Engineer: The target is the CRE-CLEC-178 protein from Rhabditida, possibly just one domain of it: MWIPAENVCRSMGGHLASIKDESENLFVHKLRKKSNVWIGLNKLNDTFQVYKWSDGTEADYLNWDSSQPNEPEVDCAYMAFHQEQRGTWFDYGCREMLPQFFVCELPMP

The starting binder is a nanobody: QVQLVESGGGLVQAGGSLRLSCAASGFFYDIPIAAWYRQAPGKEREWVAAIYVKGNKIKYADSVKGRFTISRDNAKNTVYLQMNSLKPEDTAVYYCYVESRRQYWGQGTQVTVSA

The predicted pose of the binder on its target:
């Protein structure tokens, strides 16, 4: 689930991954190779309904899959595994049990 | 470069109608989300309606449900907001919002509803 995953990242001093450009997207995609992963993109508990990163920064770079986003009633997002390493994003329910994996972004020491 | 231009605002009496338009240009990628927001004087900007093109789904804020209709004309690359049964509390600057590879905002169009 997205919320527990974000809480794990926060306990380590960070957040679910925020992705600011295509090279960061590729880097995150390479880290977990054959799995879908939660990323920090969300509009959870937000009456404004604009996607942003869980670290509070604006989402100026977006890499939605060509079929996505397609569900106004879901508020979270995951990065899908792609054989072509595009690592496109899907909107998804924040309380869904899958994906089980996630990527944290930690501050520079 | 992407541009969003809103039009169709103005002064209208309560119970009246207006149709807002948002002409989008310069997009190379699909536009999966188009939406309208509004900001009344002294208040925060609030969401009004959204259309999710990929799922063919539309969502409205409760305050406008049944009175406002969002639609899109693919041939003109234009998003509309049909506003019916207008109330003084609908007075605001209305902003077009589009999501593609980035998040884009228009400059806004004023809607004033007199009693």

Where do they meet?

Analyst: Mostly on target loops. Phe48 and Val50 meet the binder's framework, Leu62 and Trp64 meet CDR3, and the stretch from Ser66 to Glu73 faces CDR1 and CDR2. Numbering is sequential along each chain, with no antibody scheme. All structures and binding changes here are computed predictions, not measurements.

Engineer: The first candidate changes the binder's Lys54 to His and Lys57 to Ile. What happens?

Analyst: Predicted binding is reduced. In the starting CDR2, Lys54 hydrogen-bonds to the backbone of target Ser66, and Lys57 forms a salt bridge with Glu71. Isoleucine cannot pair with that acid, which may matter, but the variant has no reliable placement to inspect.

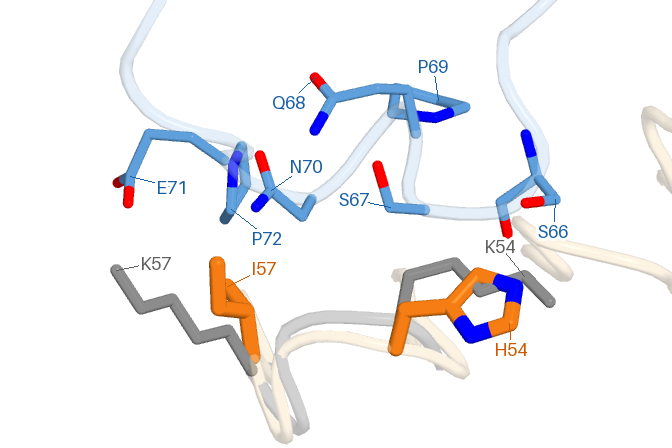
Lys54 to His and Lys57 to Ile, overlaid on the earlier pose near target Ser66 to Pro72, with old side chains gray, new ones orange and target residues blue. In every panel, a dashed line is a polar contact in that particular model; some don't hold up in repeat predictions, and the text doesn't count them.

Engineer: Back on the starting design, what about Glu99 to Trp and Gln103 to Leu, in CDR3?

Analyst: The pair is predicted to be damaging. Glu99 hydrogen-bonds to target Trp64, and Gln103 to the backbone of Tyr51. Tryptophan adds considerable bulk and leucine has no polar group, but with the new pose uncertain, neither can be singled out.

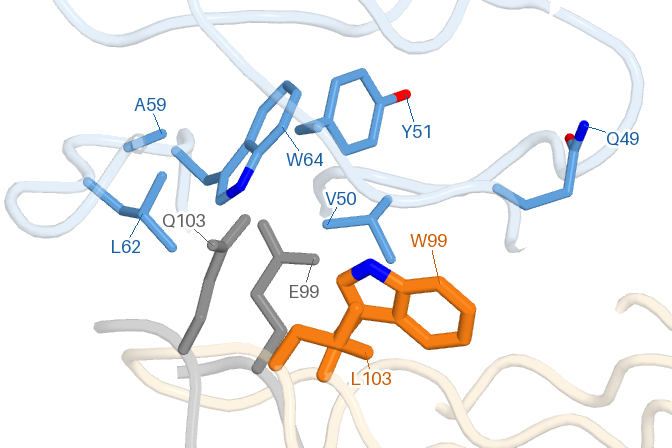
Glu99 to Trp and Gln103 to Leu, near target Tyr51, Leu62 and Trp64.

Engineer: And Pro32 to Met with Tyr52 to Ser?

Analyst: That candidate underperforms in silico. Pro32 in CDR1 rests against target Pro69, while Tyr52 in CDR2 covers Pro69 through Pro72. Serine plausibly leaves much of that surface bare, though no dependable pose emerges to show it.

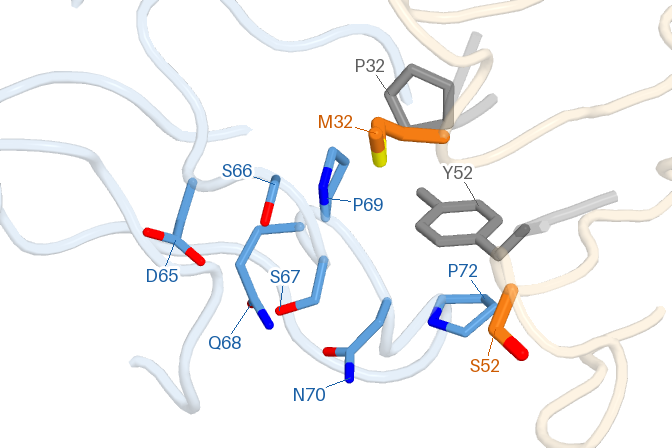
Pro32 to Met and Tyr52 to Ser, beside target Pro69, Asn70 and Pro72.

Engineer: How does Gly55 to Tyr with Arg102 to Ala fare?

Analyst: Predicted binding is reduced here too. Gly55 in CDR2 only grazes target Asn70, and Arg102 in CDR3 skims Asp60 and Leu62. A large ring might crowd the loop, or losing a positive charge near Asp60 might hurt. The modelled complex is too uncertain to say.

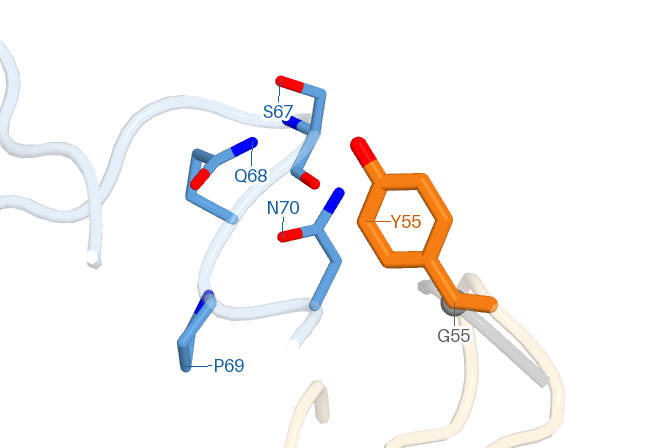
Gly55 to Tyr, overlaid on the earlier pose beside target Ser67 to Asn70.

Engineer: At the same positions, what about Gly55 to Ser and Arg102 to Lys?

Analyst: Predicted binding is improved, and this becomes the working design. Ser55 settles against target Asn70 and hydrogen-bonds to its backbone, while binder Lys54 loses touch with that residue. Lys102 keeps arginine's charge and faint contacts. The small hydroxyl side chain seems the likelier contributor, though it isn't tested alone.

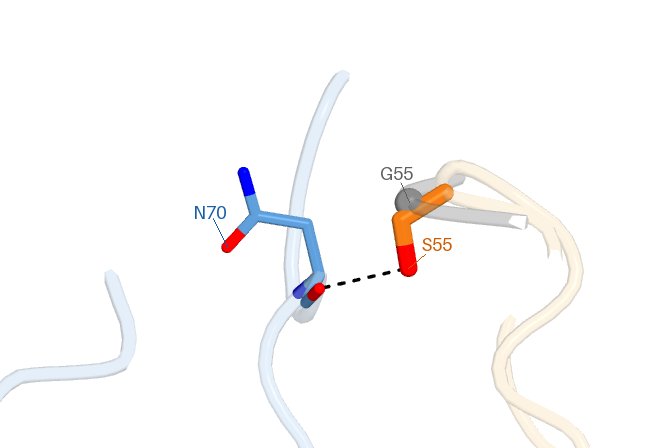
Gly55 to Ser, next to target Asn70.

Engineer: From there, Tyr52 to Leu and Lys57 to Arg?

Analyst: This underperforms the working design in silico. Leu52 still spans target Pro69 to Pro72, and Arg57 keeps the salt bridge to Glu71. Binder Ile33 even gains contact with target Tyr51, and Lys54 with Ser66, so the contacts don't explain the decline.

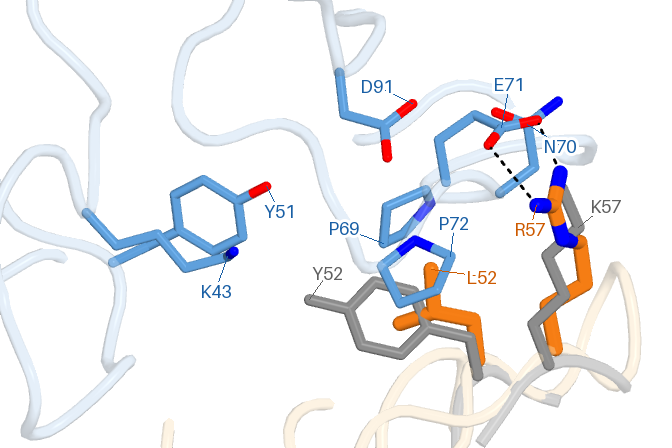
Tyr52 to Leu and Lys57 to Arg, with target Pro69 to Pro72, Lys43 and Asp91.

Engineer: What do Lys57 to Met and Gln103 to Met do?

Analyst: They are predicted to be severely damaging. Methionine has the length but lacks the charge for Lys57's salt bridge to target Glu71 and the amide for Gln103's bond to the Tyr51 backbone. Either loss could be responsible, since the variant cannot be placed with confidence.

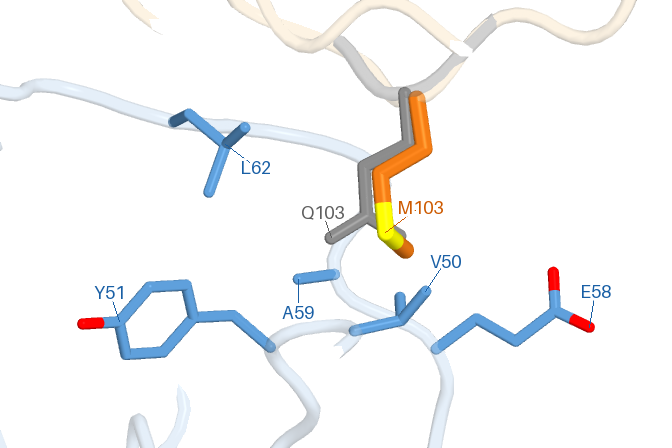
Gln103 to Met, overlaid on the earlier pose near target Val50, Tyr51, Ala59 and Leu62.

Engineer: How about Pro32 to His on its own?

Analyst: That mutation is predicted to be advantageous, and it joins the working design. Proline reaches only target Pro69. Histidine keeps that contact, leans against Trp64 and hydrogen-bonds to the backbone of Gln68, while binder Lys54 gains contact with Ser66. This spot appears to suit a side chain that combines a packing surface with a hydrogen-bond donor.

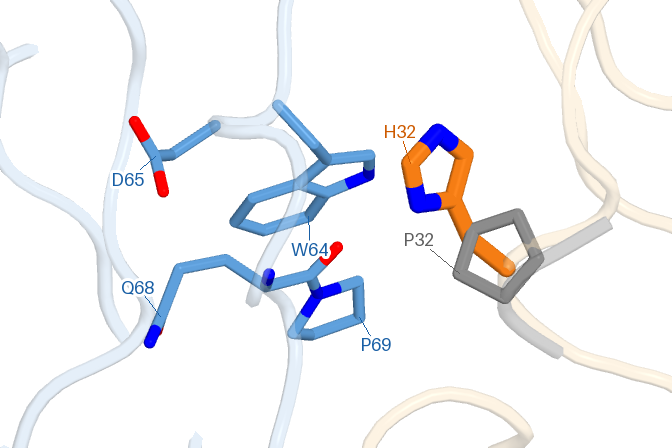
Pro32 to His, among target Trp64, Asp65, Gln68 and Pro69.

Engineer: Next, Tyr52 to Phe and Ser55 to Thr?

Analyst: Predicted binding is sharply reduced. Position 52 loses its hydroxyl over target Pro69 to Pro72, and position 55 gains a methyl where serine bonds to the Asn70 backbone. The fit may be too exacting for such small changes, but there is no trustworthy pose to check.

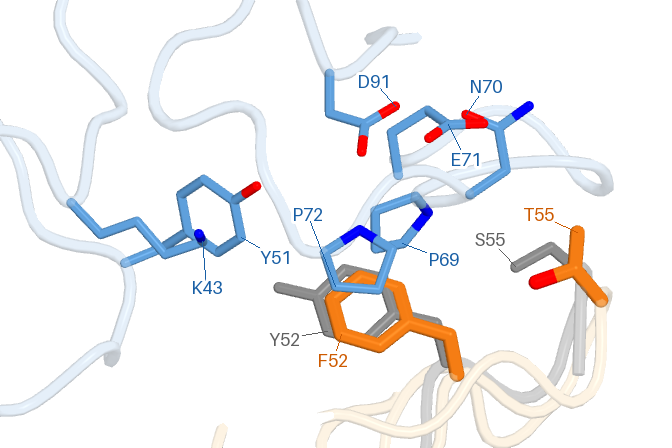
Tyr52 to Phe and Ser55 to Thr, with target Pro69 to Pro72, Lys43 and Asp91.

Engineer: And Lys54 to Val with Arg101 to Asn?

Analyst: The combination underperforms in silico. Val54 still touches target Ser67 but gives up lysine's contact and hydrogen bond with Ser66. In CDR3, Asn101 keeps the backbone-to-backbone bond with Leu62, yet loses arginine's additional bond to that backbone and its salt bridge to Glu22. Both replacements probably lack the necessary reach.

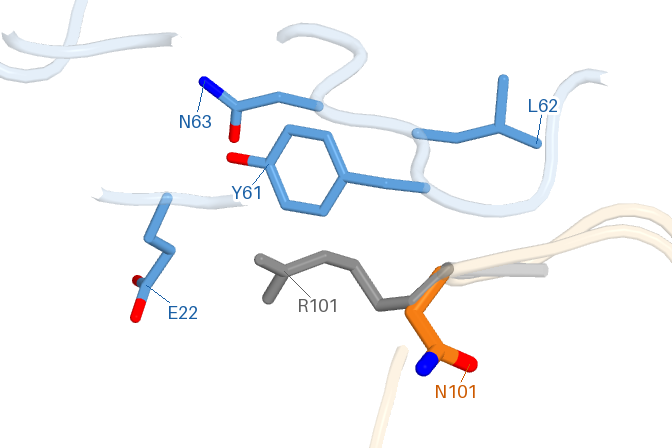
Arg101 to Asn, near target Glu22 and Leu62.

Engineer: What happens with His32 to Arg and Glu99 to Val?

Analyst: This candidate outperforms in silico, so both mutations carry forward. Arg32 keeps histidine's contacts and adds a hydrogen bond to the backbone of target Asp65. Val99 gives up glutamate's bond to Trp64 and only brushes that residue and Leu62. Binder Gln103 now touches Leu62 and bonds to the Ala59 backbone, while Lys54 slips off Ser66. Arginine's reach could explain the gain, as could removing an acid from a greasy patch.

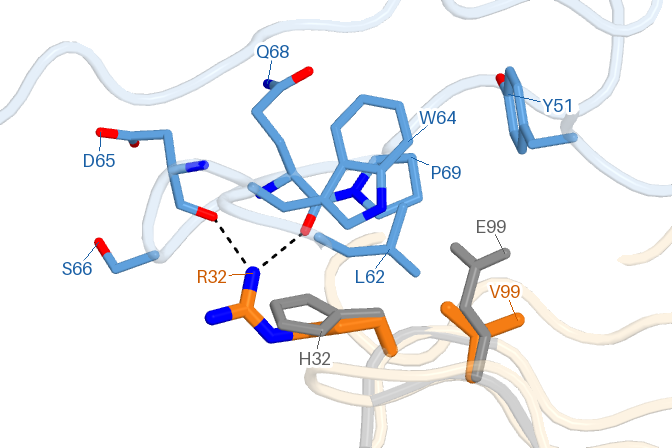
His32 to Arg and Glu99 to Val, near target Leu62, Trp64, Asp65, Gln68 and Pro69.

Engineer: Then Ile33 to His and Val99 to Asp?

Analyst: Predicted binding is greatly reduced. Ile33 in CDR1 sits against target Pro69, which histidine scarcely reaches. Asp99 puts a charge against Leu62 without glutamate's earlier bond to Trp64, and binder Gln103 loses its Leu62 contact and Ala59 bond. A few contacts form elsewhere, but polar groups at these nonpolar spots seem costly.

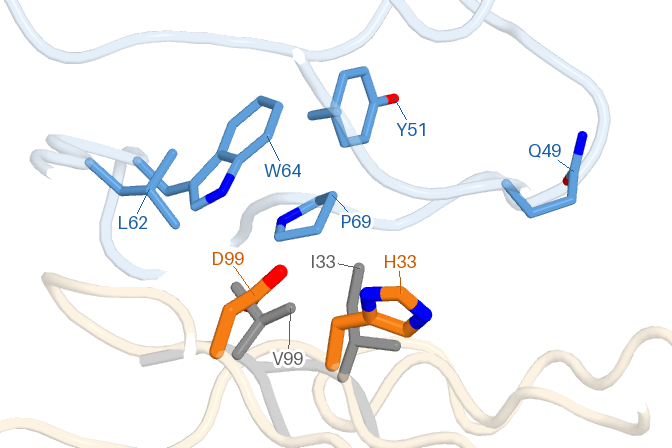
Ile33 to His and Val99 to Asp, near target Gln49, Leu62, Trp64 and Pro69.

Engineer: What about Arg32 to Ile and Lys54 to Tyr?

Analyst: Together they are predicted to be very damaging. Ile32 still lies against target Trp64 and Pro69, but its side chain cannot bond to the Asp65 and Gln68 backbones. Tyr54 touches Ser67 just as lysine does, and binder Arg101 loses a bond to Leu62. The missing hydrogen bonds are the likeliest cause.

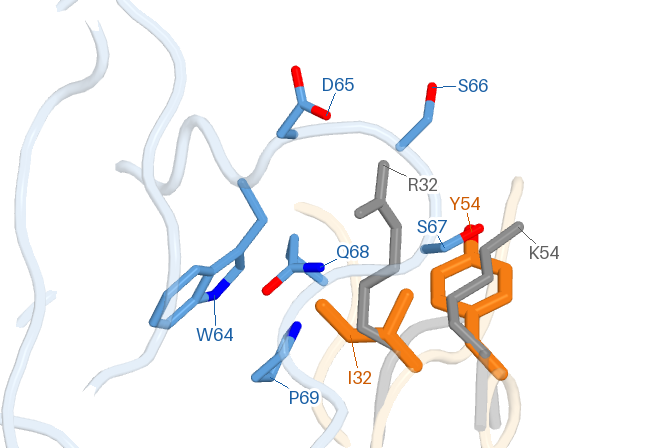
Arg32 to Ile and Lys54 to Tyr, along target Trp64 to Pro69.

Engineer: And Tyr97 to Phe with Gln103 to Asn?

Analyst: Predicted binding is improved, and the working design takes both. Phe97 keeps tyrosine's contact with target Val50, suggesting the ring is enough there. The shorter Asn103 loses the backbone bonds to Tyr51 and Ala59, retaining only glancing contacts. Binder Lys102 settles against Asp60, while Lys59 comes near the target's like-charged Lys43. These mixed shifts don't clearly account for the gain.

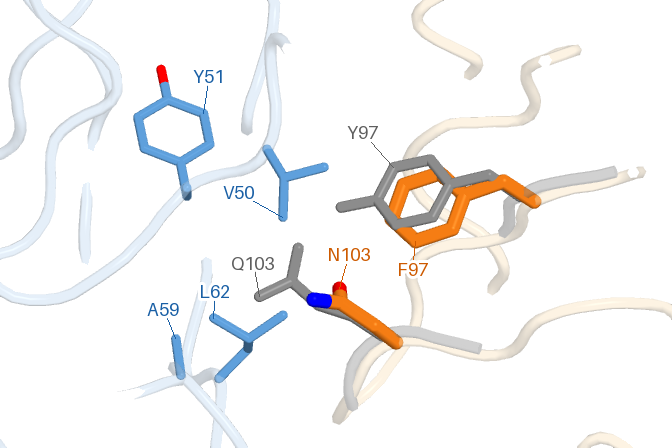
Tyr97 to Phe and Gln103 to Asn, near target Val50, Tyr51, Ala59 and Leu62.

Engineer: How does Arg32 to Ile fare alongside Arg101 to Ile?

Analyst: It underperforms badly in silico. Ile32 again forfeits the bonds to target Asp65 and Gln68. Ile101 loses arginine's hydrogen bonding to Leu62, even between backbones, and binder Lys102 comes off Asp60. Both Ile32 candidates fall far, which suggests packing alone is insufficient there, though each carries another mutation.

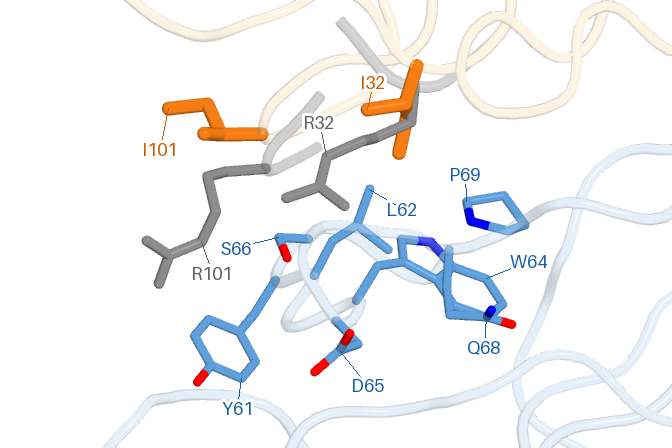
Arg32 to Ile and Arg101 to Ile, near target Leu62, Trp64, Asp65, Gln68 and Pro69.

Engineer: What about Tyr52 to Phe with Lys57 to Arg?

Analyst: Predicted binding is strongly reduced. Phe52 covers the same target stretch, Pro69 to Pro72, and Arg57 retains the Glu71 salt bridge and Pro72 contact, so the contacts offer no explanation. Every replacement at either position accompanies a decline, but none is made alone.

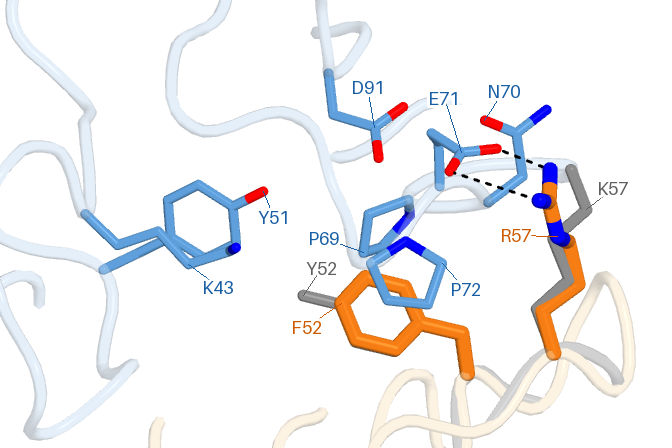
Tyr52 to Phe and Lys57 to Arg, with target Pro69 to Pro72, Lys43 and Asp91.

Engineer: Which design comes out best overall?

Analyst: The one carrying Pro32 to Arg, Gly55 to Ser, Tyr97 to Phe, Glu99 to Val, Arg102 to Lys and Gln103 to Asn. It far outperforms the start in silico, with a confidently modelled interface: QVQLVESGGGLVQAGGSLRLSCAASGFFYDIRIAAWYRQAPGKEREWVAAIYVKSNKIKYADSVKGRFTISRDNAKNTVYLQMNSLKPEDTAVYYCFVVSRKNYWGQGTQVTVSA

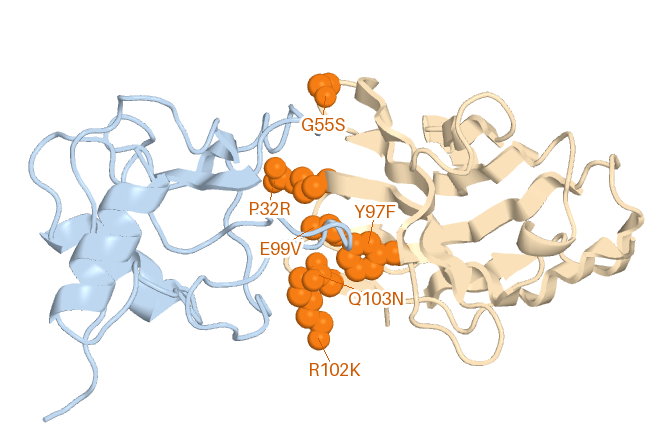
The whole final complex, with the target pale blue, the binder pale orange and side chains that differ from the start as orange spheres.

Engineer: So what does this target want from a binder?

Analyst: The predictions favor hydrogen bonds to its loop backbone, supported by nonpolar packing. Binder position 32 suits histidine or arginine, which lie against target Trp64 and Pro69 while bonding to nearby backbone. A small serine at 55 engages Asn70, and Arg101 holds the Leu62 backbone.

Around target Pro69 to Glu73, they favor keeping binder Ile33 and Tyr52, with Lys57 and Lys59 pairing with Glu71 and Glu73. Target Phe48 and Val50 take mainly aromatic partners: binder Tyr37, Trp47, Phe97 and Trp105. The framework residues among these, like Lys59, are never varied.

The predictions disfavor hydrophobic replacements at binder positions 32, 54, 57 and 101, bulk at 55, histidine at 33 with aspartate at 99, and even conservative swaps at 52 and 57. Most of that evidence comes from paired mutations, so each individual preference remains an inference.